# Reading an antibody interface on a phage RNA polymerase subunit

Target, a DNA-directed RNA polymerase II subunit from an unclassified member of the Caudoviricetes (possibly one domain of it): MTEQKRKEIRRLEKLHGVKVGERIRLRIQSTLRDEEVDSDGVHEIRGKVYQVYERFVVIKTSFGTHPSYFWSDFEKWRVV

Starting antibody Fv, with heavy chain HC and light chain LC each numbered sequentially from 1: VH: QVQLQQSGAELARPGASVKLSCKASGYTFTKAIIQWLKQRPGQGLEWIGAINPENGYTKFTQKFKDKATLTADKSSTTAYMQLSSLASEDSAVYYCARLKESNYSMSYWGQGTTLTVSS VL: QAVVTQESALTTSPGETVTLTCRSSTGAVTEWNYVNWVQEKPDHLFTGLIGGTSKRIPGVPARFSGSLIGDKAALIITGAQTEDEAIYFCALDDDGVSVFGGGTKLTVL

The two are predicted to dock like this:
Amino acid sequence: MTEQKRKEIRRLEKLHGVKVGERIRLRIQSTLRDEEVDSDGVHEIRGKVYQVYERFVVIKTSFGTHPSYFWSDFEKWRVV
Amino acid sequence: QVQLQQSGAELARPGASVKLSCKASGYTFTKAIIQWLKQRPGQGLEWIGAINPENGYTKFTQKFKDKATLTADKSSTTAYMQLSSLASEDSAVYYCARLKESNYSMSYWGQGTTLTVSS
Amino acid sequence: QAVVTQESALTTSPGETVTLTCRSSTGAVTEWNYVNWVQEKPDHLFTGLIGGTSKRIPGVPARFSGSLIGDKAALIITGAQTEDEAIYFCALDDDGVSVFGGGTKLTVL
Repeated sequence: MTEQKRKEIRRLEKLHGVKVGERIRLRIQSTLRDEEVDSDGVHEIRGKVYQVYERFVVIKTSFGTHPSYFWSDFEKWRVV
Repeated sequence: QVQLQQSGAELARPGASVKLSCKASGYTFTKAIIQWLKQRPGQGLEWIGAINPENGYTKFTQKFKDKATLTADKSSTTAYMQLSSLASEDSAVYYCARLKESNYSMSYWGQGTTLTVSS
Repeated sequence: QAVVTQESALTTSPGETVTLTCRSSTGAVTEWNYVNWVQEKPDHLFTGLIGGTSKRIPGVPARFSGSLIGDKAALIITGAQTEDEAIYFCALDDDGVSVFGGGTKLTVL
């Protein structure tokens, strides 16, 4: 990884208040039918910040998926 | 309704391999994780590993990473566990259970498959 | 590697509230462990009760609830019934790898 790439990652981390490798939770209102939708209709995404980009963030889940979210959606759904 | 139907009892000799199956129905197979567990007589549960049927991703407890192989067939909605180099300590009841990523629950379990390894 | 510890046995009576606990050797149990509670009835009949620490699985009676109490996870049975006599396991998740406790044998007399 080049020094320029490291600087860009640190810039995006600072800009969006995250760190690569940081554990995160997102609470997302489900809009799709689900046989086990609980009473609040919310599902959680749990994982770690995997990659940061200018427009979006990629999360690595514990089960090998890599969903990406626009930063506006990430900030809306993020739970501390 | 969600159902996990496991294959029937197996009898094997030491050194052989066996492939156990877990047929899922009542939900979208690729939307949940299939986990595998071992229970020896009079003992608790050991977690073996899990497979994500969507992409074939697997994880294992270190003890089982060279013992078990997990696969999933989307067309038959069936998960498989192959156990290799069988020994007497592999005699147990083996379960599959569904883990739903959206709420991280182990909601539904198969009925178990008894494996007997006799020398 | 974490060791997950549960009471080996508990006895209660119909109508009583009983609390089963689940503790980790590596530290406090938190929401990041995504605790599951499962019931084993005689003849190896396994049924999930609680997932994600506190989320009751559909079809599970309302008398079952899950929470964190201090540094432990807890399964609470409010108004125990005779059919609740079973073995109860907790499982703690760490990055998709689960560790099970030894199980608690609940007797309802």

Every structure here is modelled, and every reported effect comes from how a structure prediction model rates the interface, not from a measurement.

## CDR-H2, CDR-H3 and the inner side of CDR-L1

Sort HC N52R, HC Y57K (both CDR-H2) and HC K100P (CDR-H3), made together, into one of three bins against the parent, here the starting design: predicted stronger binder, weaker binder, or no change.

Result: Weaker binder, by prediction; the parent stays. In the parent, the HC Asn52 side chain H-bonds to the backbone of target Phe63, HC Tyr57 packs on Phe63 and Gly64, and HC Lys100 forms salt bridges with Asp34 and Glu36. The model doesn't settle on a placement for the new side chains, so their contacts can't be read. One likely factor is that proline has no charge to offer the two acids, though the three changes can't be separated.

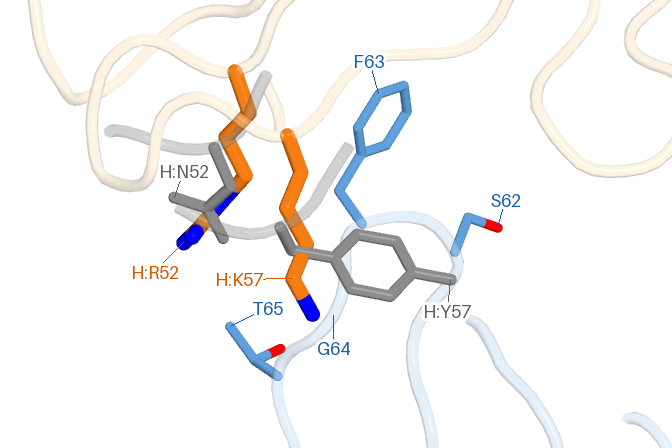
Close-up of HC N52R and HC Y57K near target residues Ser62, Phe63, Gly64 and Thr65, with old side chains gray, new ones orange and the target's residues blue. Each close-up shows one of several predicted models, with close polar atoms joined by dashes; the text counts only contacts that most of the models share.

Had the designers chosen LC V35A, in CDR-L1, would the binder be predicted to hold the target more firmly?

Result: No, about as firmly as before, so the parent stays. Neither Val35 nor Ala35 has a steady contact with the target. Trimming a side chain that touches nothing there probably leaves little to lose.

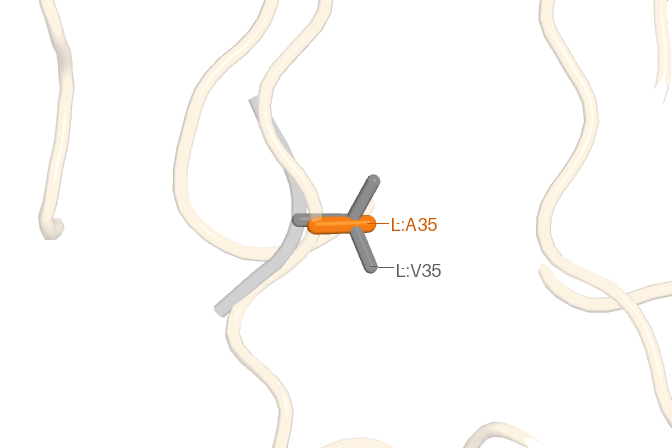
Close-up of LC V35A, where no target residue is close enough to be drawn.

## CDR-H1 and the aromatic of CDR-L1

Does the variant with HC A32F (CDR-H1), HC Y57F (CDR-H2) and HC N103S (CDR-H3) outperform the parent in predicted binding?

Result: Yes, it is predicted to outperform, and it becomes the parent. HC Ala32 has no steady contact, while Phe32 packs on target Glu35. Phe57 packs on Phe63 and Gly64 just as Tyr57 does, and residue 103 makes only slight contact either way. Nearby, HC Lys31 gains a salt bridge with Asp34, while HC Ser102 loses its contacts with His43 and Glu44. The larger surface of Phe32 may help, but the credit is shared.

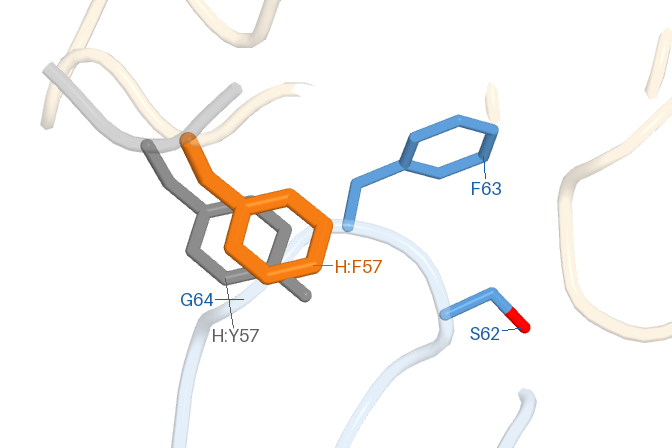
Close-up of HC Y57F near target residues Ser62, Phe63 and Gly64.

Sort LC Y34F, in CDR-L1, into one of three bins: predicted stronger binder, weaker binder, or no change.

Result: Stronger binder, by prediction, and the new parent. LC Tyr34 packs on target Arg46; Phe34 packs on both Arg25 and Arg46. LC Lys55 loses a salt bridge with Glu44 along the way. As this is a single change, the gain belongs to it, perhaps because a flat aromatic ring stacks well against arginine side chains.

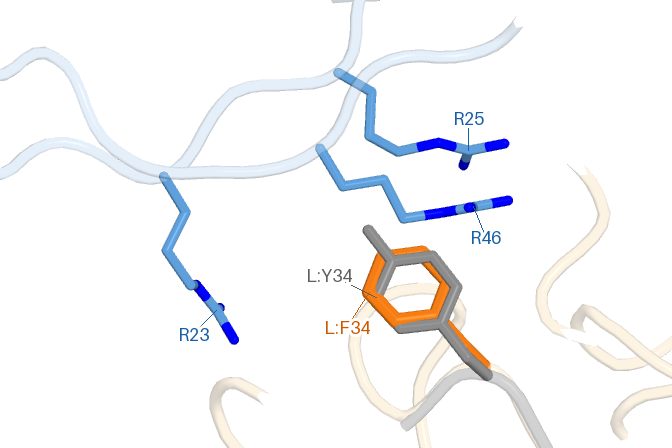
Close-up of LC Y34F near target residues Arg23, Arg25 and Arg46.

## CDR-L3 over the arginines, CDR-H3 over the acids

Had the designers chosen HC F32Y, HC Y104V, LC F34Y and LC D95Y together, would the binder be predicted to hold the target more firmly?

Result: Yes, more firmly, and this variant becomes the parent. In CDR-L3, LC Asp95 has a salt bridge with target Lys48 and an H-bond to Ser62. Tyr95 instead packs on Arg23, Arg25 and Arg46, and its backbone H-bonds to Ser62. LC Tyr34 regains its hydroxyl and H-bonds to Glu44. HC Tyr32 packs on Glu36 rather than Glu35, and HC Val104 keeps Arg46 but gives up Phe63. An aromatic ring probably suits the arginine cluster better than a short acid does, but the whole pose shifts and four changes share the result.

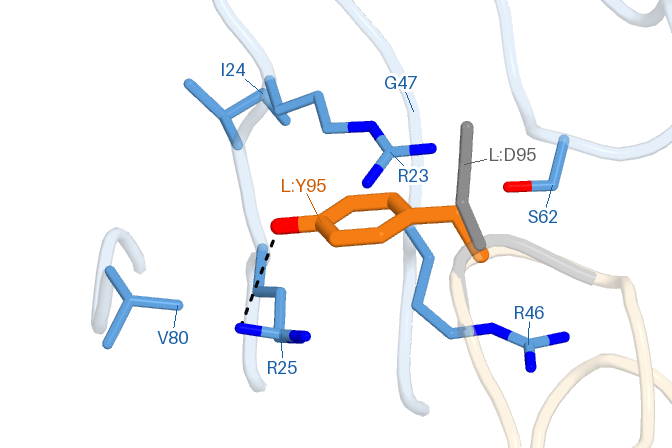
Close-up of LC D95Y, the old binder laid onto the new pose, near target residues Arg23, Ile24, Arg25, Arg46, Gly47, Ser62 and Val80.

Does the variant with HC Y32L, HC V104Y, HC S107D and LC Y95D outperform the parent in predicted binding?

Result: No, it is predicted to underperform, and the parent stays. LC Asp95 returns to Lys48 and Ser62, giving up the packing on three arginines. HC Leu32 still packs on Glu36, HC Tyr104 adds Phe63 to Arg46, and HC Asp107 loses the H-bond that Ser107 makes to Glu36. The pose shifts again, and HC Arg98 loses its salt bridge with Glu36. Losing the ring over the arginines is a plausible cause, not an isolated one.

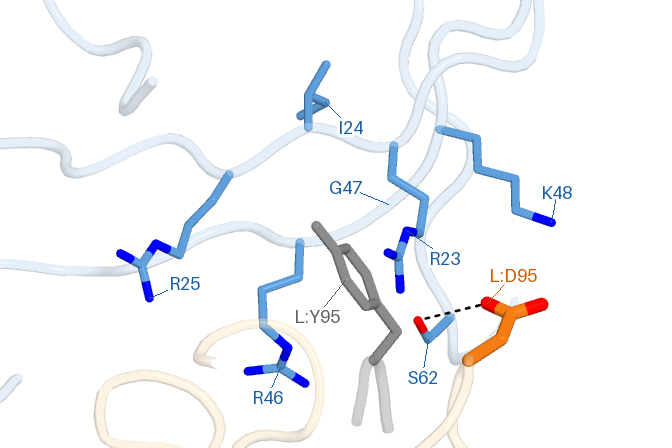
Close-up of LC Y95D near target residues Arg23, Ile24, Arg25, Arg46, Gly47, Lys48 and Ser62.

Sort HC S103T, HC V104D and LC Y95D, made together, into one of three bins: predicted stronger binder, weaker binder, or no change.

Result: Weaker binder, by a wide predicted margin; the parent stays. HC Asp104 does gain a salt bridge with target Arg46. But LC Asp95 now makes only slight contact with Lys48, HC Thr103 loses the packing Ser103 has on Val37, and LC Glu31 loses its salt bridge with Arg27. One new charge pair probably can't repay those losses in a shifted pose.

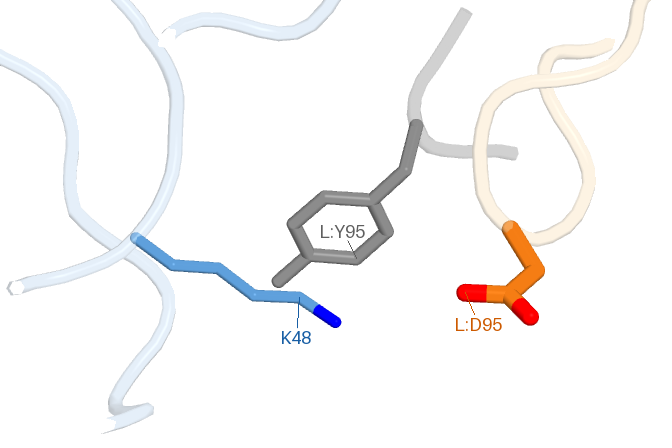
Close-up of LC Y95D, the old binder laid onto the new pose, near target residue Lys48.

Had the designers chosen HC Y32F (CDR-H1) with HC K100R and HC S107D (CDR-H3), would the binder be predicted to hold the target more firmly?

Result: Yes, more firmly, and this variant becomes the parent. HC Lys100 packs on target Asp34 and Glu36. The Arg100 side chain H-bonds to the backbone of Glu35 and Glu36, packs on Glu36 and forms a salt bridge with Asp38. HC Phe32 packs on both Glu35 and Glu36, and HC Lys31 regains its salt bridge with Asp34. HC Asp107 loses the H-bond to Glu36, and HC Arg98 loses its salt bridge there. Arginine can form more H-bonds than lysine, which may suit this acidic stretch, though the changes aren't tested apart.

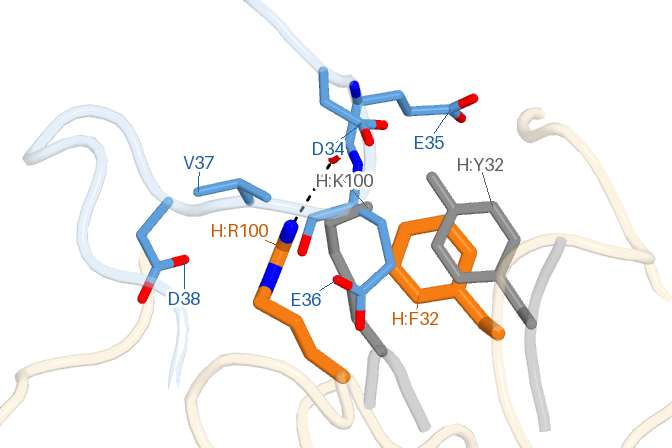
Close-up of HC K100R and HC Y32F near target residues Asp34, Glu35, Glu36, Val37 and Asp38.

## CDR-H2 along Ser62 to Thr65

Does the variant with HC N55F, HC F57W, LC K55H and LC Y95I outperform the parent in predicted binding?

Result: No, it is predicted to underperform badly, and the parent stays. The HC Asn55 side chain H-bonds to the backbone of target Gly64; Phe55 has no steady contact. HC Trp57 packs on Gly64 and Thr65 but leaves Phe63. LC His55 trades a salt bridge with Asp40 for an H-bond to Asp38. LC Ile95 loses every steady contact Tyr95 has, including those with Arg23, Arg25 and Arg46. Phenylalanine's lack of a polar group probably explains the lost H-bond, but not how the whole loss divides up.

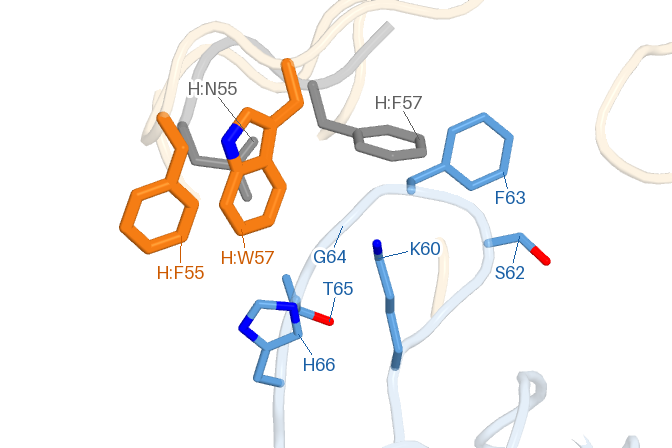
Close-up of HC F57W and HC N55F near target residues Lys60, Ser62, Phe63, Gly64, Thr65 and His66.

Sort HC F32N, HC N52V and HC K59S, made together, into one of three bins: predicted stronger binder, weaker binder, or no change.

Result: Weaker binder, by a wide predicted margin; the parent stays. HC Asn32 makes only slight contact with target Glu36. HC Val52 packs on Phe63 but drops the H-bond to its backbone, and HC Ser59 loses the one Lys59 makes to the backbone of Ser62. HC Asn55 also loses its H-bond to Gly64. Valine's side chain can't H-bond, a likely part of a shared loss.

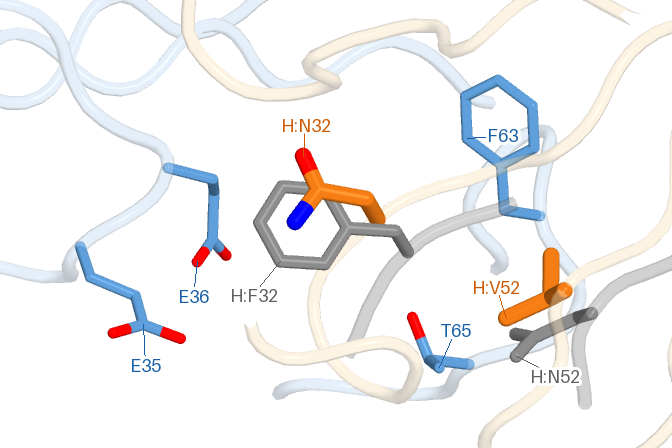
Close-up of HC F32N and HC N52V near target residues Glu35, Glu36, Phe63 and Thr65.

## The CDR-H3 tip and the CDR-L3 ring

Had the designers chosen HC S102N, in CDR-H3, would the binder be predicted to hold the target more firmly?

Result: No, less firmly, so the parent stays. HC Ser102 H-bonds to target Glu36 through both backbone and side chain, and packs on Val37 and His43. Asn102 gains an H-bond to His43 but loses the backbone H-bond to Glu36 and the packing on Val37. The bulkier side chain may fit this tight spot less well.

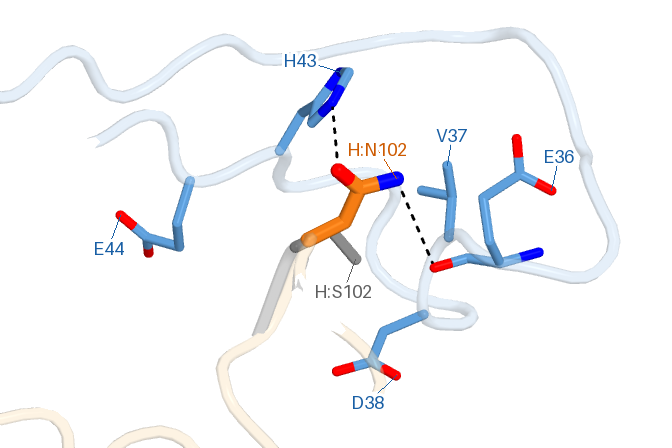
Close-up of HC S102N near target residues Glu36, Val37, Asp38, His43 and Glu44.

Does the variant with HC F57Y, HC R100K, HC S103T and LC Y95D outperform the parent in predicted binding?

Result: No, it is predicted to underperform badly, and the parent stays. HC Tyr57 packs on target Phe63 and Gly64 just as Phe57 does. HC Lys100 keeps only its packing on Glu36, HC Thr103 packs on Asp38 instead of H-bonding to it, and LC Asp95 swaps the arginines for Lys48. Lost H-bonds at HC 100 and a lost ring at LC 95 probably both count.

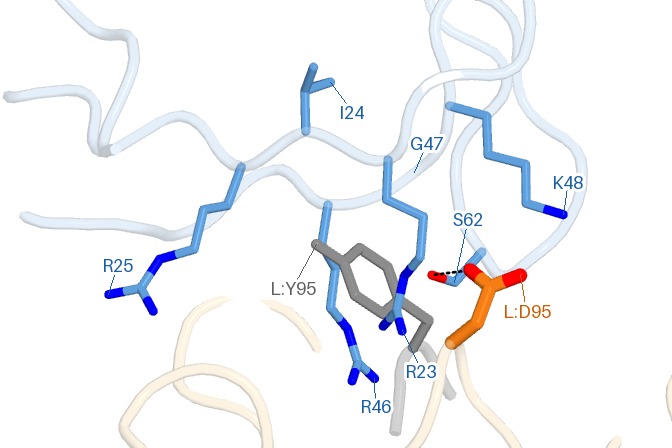
Close-up of LC Y95D near target residues Arg23, Ile24, Arg25, Arg46, Gly47, Lys48 and Ser62.

Sort HC S103V, LC Y95H and LC G96S, made together, into one of three bins: predicted stronger binder, weaker binder, or no change.

Result: Weaker binder, by a wide predicted margin; the parent stays. LC His95 touches only target Arg23, and HC Val103 loses the H-bond Ser103 makes to Asp38. LC Ser96 gains an H-bond to Ser62, but HC Arg100 loses its salt bridge with Asp38. Histidine's smaller ring probably covers less of the arginine cluster.

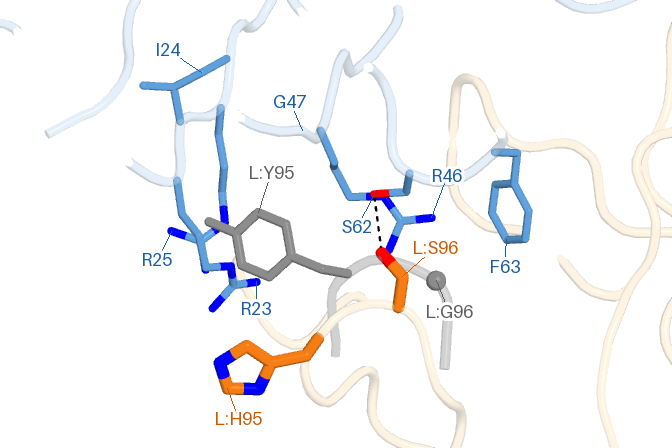
Close-up of LC Y95H and LC G96S near target residues Arg23, Ile24, Arg25, Arg46, Gly47, Ser62 and Phe63.

## Single positions in CDR-H1, CDR-H2 and CDR-L3

Had the designers chosen HC Y27F, in CDR-H1, would the binder be predicted to hold the target more firmly?

Result: No, about as firmly as before, so the parent stays. Both Tyr27 and Phe27 only graze target Glu35, so the hydroxyl probably contributes little.

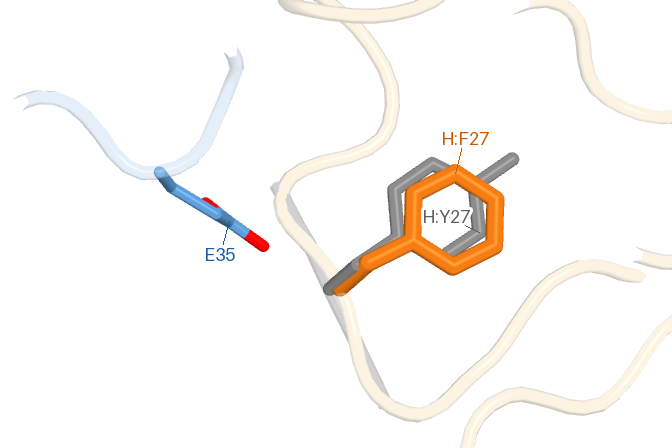
Close-up of HC Y27F near target residue Glu35.

Does the HC K59Y variant, changed in CDR-H2, outperform the parent in predicted binding?

Result: No, it is predicted to underperform, and the parent stays. The HC Lys59 side chain H-bonds to the backbone of target Ser62; Tyr59 packs on Phe63 instead. The extra aromatic packing apparently doesn't make up for the lost H-bond.

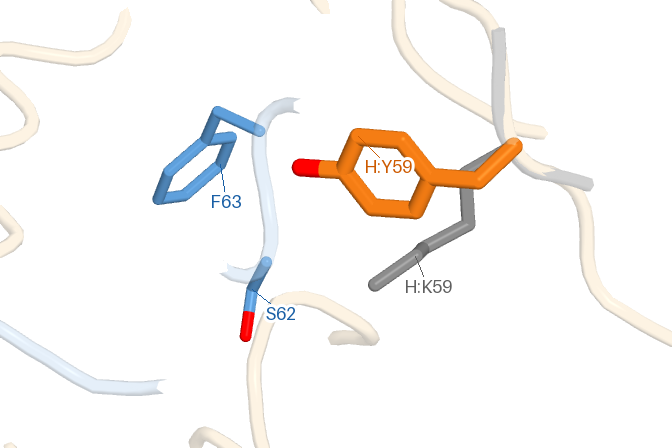
Close-up of HC K59Y near target residues Ser62 and Phe63.

Sort HC A50S, HC S103T and LC Y95F, made together, into one of three bins: predicted stronger binder, weaker binder, or no change.

Result: Weaker binder, by prediction; the parent stays. LC Phe95 keeps every steady contact of Tyr95, and HC residue 50 only grazes target Phe63 either way. HC Thr103 packs on Asp38 but loses the H-bond, while HC Arg100 loses its salt bridge with Asp38 and HC Lys59 its H-bond to Ser62. The loss may lie more with those contacts than with the ring, but the variant can't settle it.

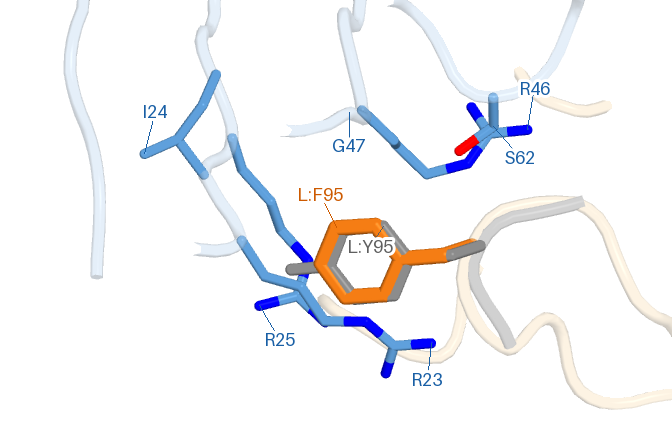
Close-up of LC Y95F near target residues Arg23, Ile24, Arg25, Arg46, Gly47 and Ser62.

Had the designers chosen LC Y95K, in CDR-L3, would the binder be predicted to hold the target more firmly?

Result: No, far less firmly, so the parent stays. LC Tyr95 packs on target Arg23, Arg25, Arg46 and Gly47; Lys95 has no steady contact at all. The backbone H-bonds from HC Glu101 and HC Ser102 to Glu36 also disappear. A positive charge is probably repelled by the arginines.

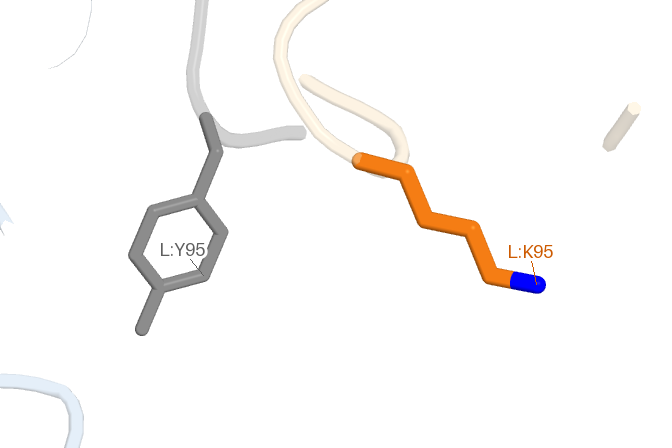
Close-up of LC Y95K, the old binder laid onto the new pose, where no target residue is close enough to be drawn.

## The whole interface

The best predicted design is the variant that brings in HC Y32F, HC K100R and HC S107D, and it is predicted to be far stronger than the start: VH: QVQLQQSGAELARPGASVKLSCKASGYTFTKFIIQWLKQRPGQGLEWIGAINPENGFTKFTQKFKDKATLTADKSSTTAYMQLSSLASEDSAVYYCARLRESSVSMDYWGQGTTLTVSS VL: QAVVTQESALTTSPGETVTLTCRSSTGAVTEWNYVNWVQEKPDHLFTGLIGGTSKRIPGVPARFSGSLIGDKAALIITGAQTEDEAIYFCALDDYGVSVFGGGTKLTVL

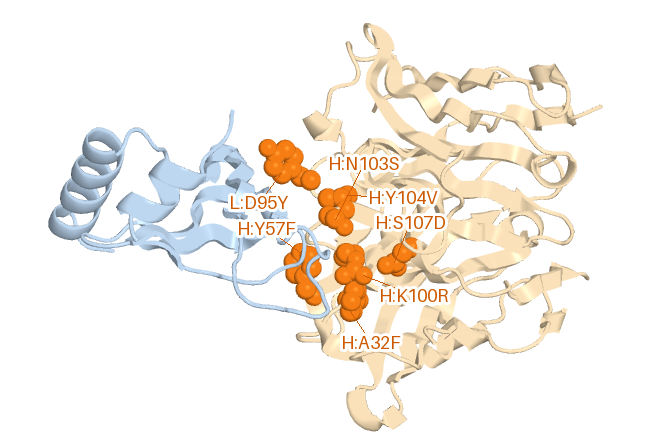
The whole final complex, target pale blue and binder pale orange, with side chains that differ from the start as orange spheres.

## What this target wants from a binder

The predictions favor a binder that matches three surfaces. Over target Arg23, Arg25 and Arg46, they favor an aromatic at LC 95. Lysine there is clearly unfavorable on its own, and Asp, Ile and His appear only in losing combinations. Phe keeps tyrosine's contacts but remains unresolved. LC 34 also favors an aromatic, with both Phe and Tyr appearing in improved designs.

Against the acidic stretch from Asp34 to Asp38, they favor arginine at HC 100 and an aromatic at HC 32, though both rest on combined changes. Serine suits HC 102, where Asn alone is worse. It also looks preferable at HC 103, where Thr and Val occur only in losing combinations.

Along Ser62 to Gly64, lysine at HC 59 is favored over Tyr in a direct test. Asn at HC 52 and HC 55 supplies H-bonds to the target's backbone, and Phe or Tyr at HC 57 covers Phe63. What to avoid is trading these polar groups for greasy ones, or putting positive charge against the arginines. HC 27 and LC 35 tolerate the changes tried, so they offer little leverage.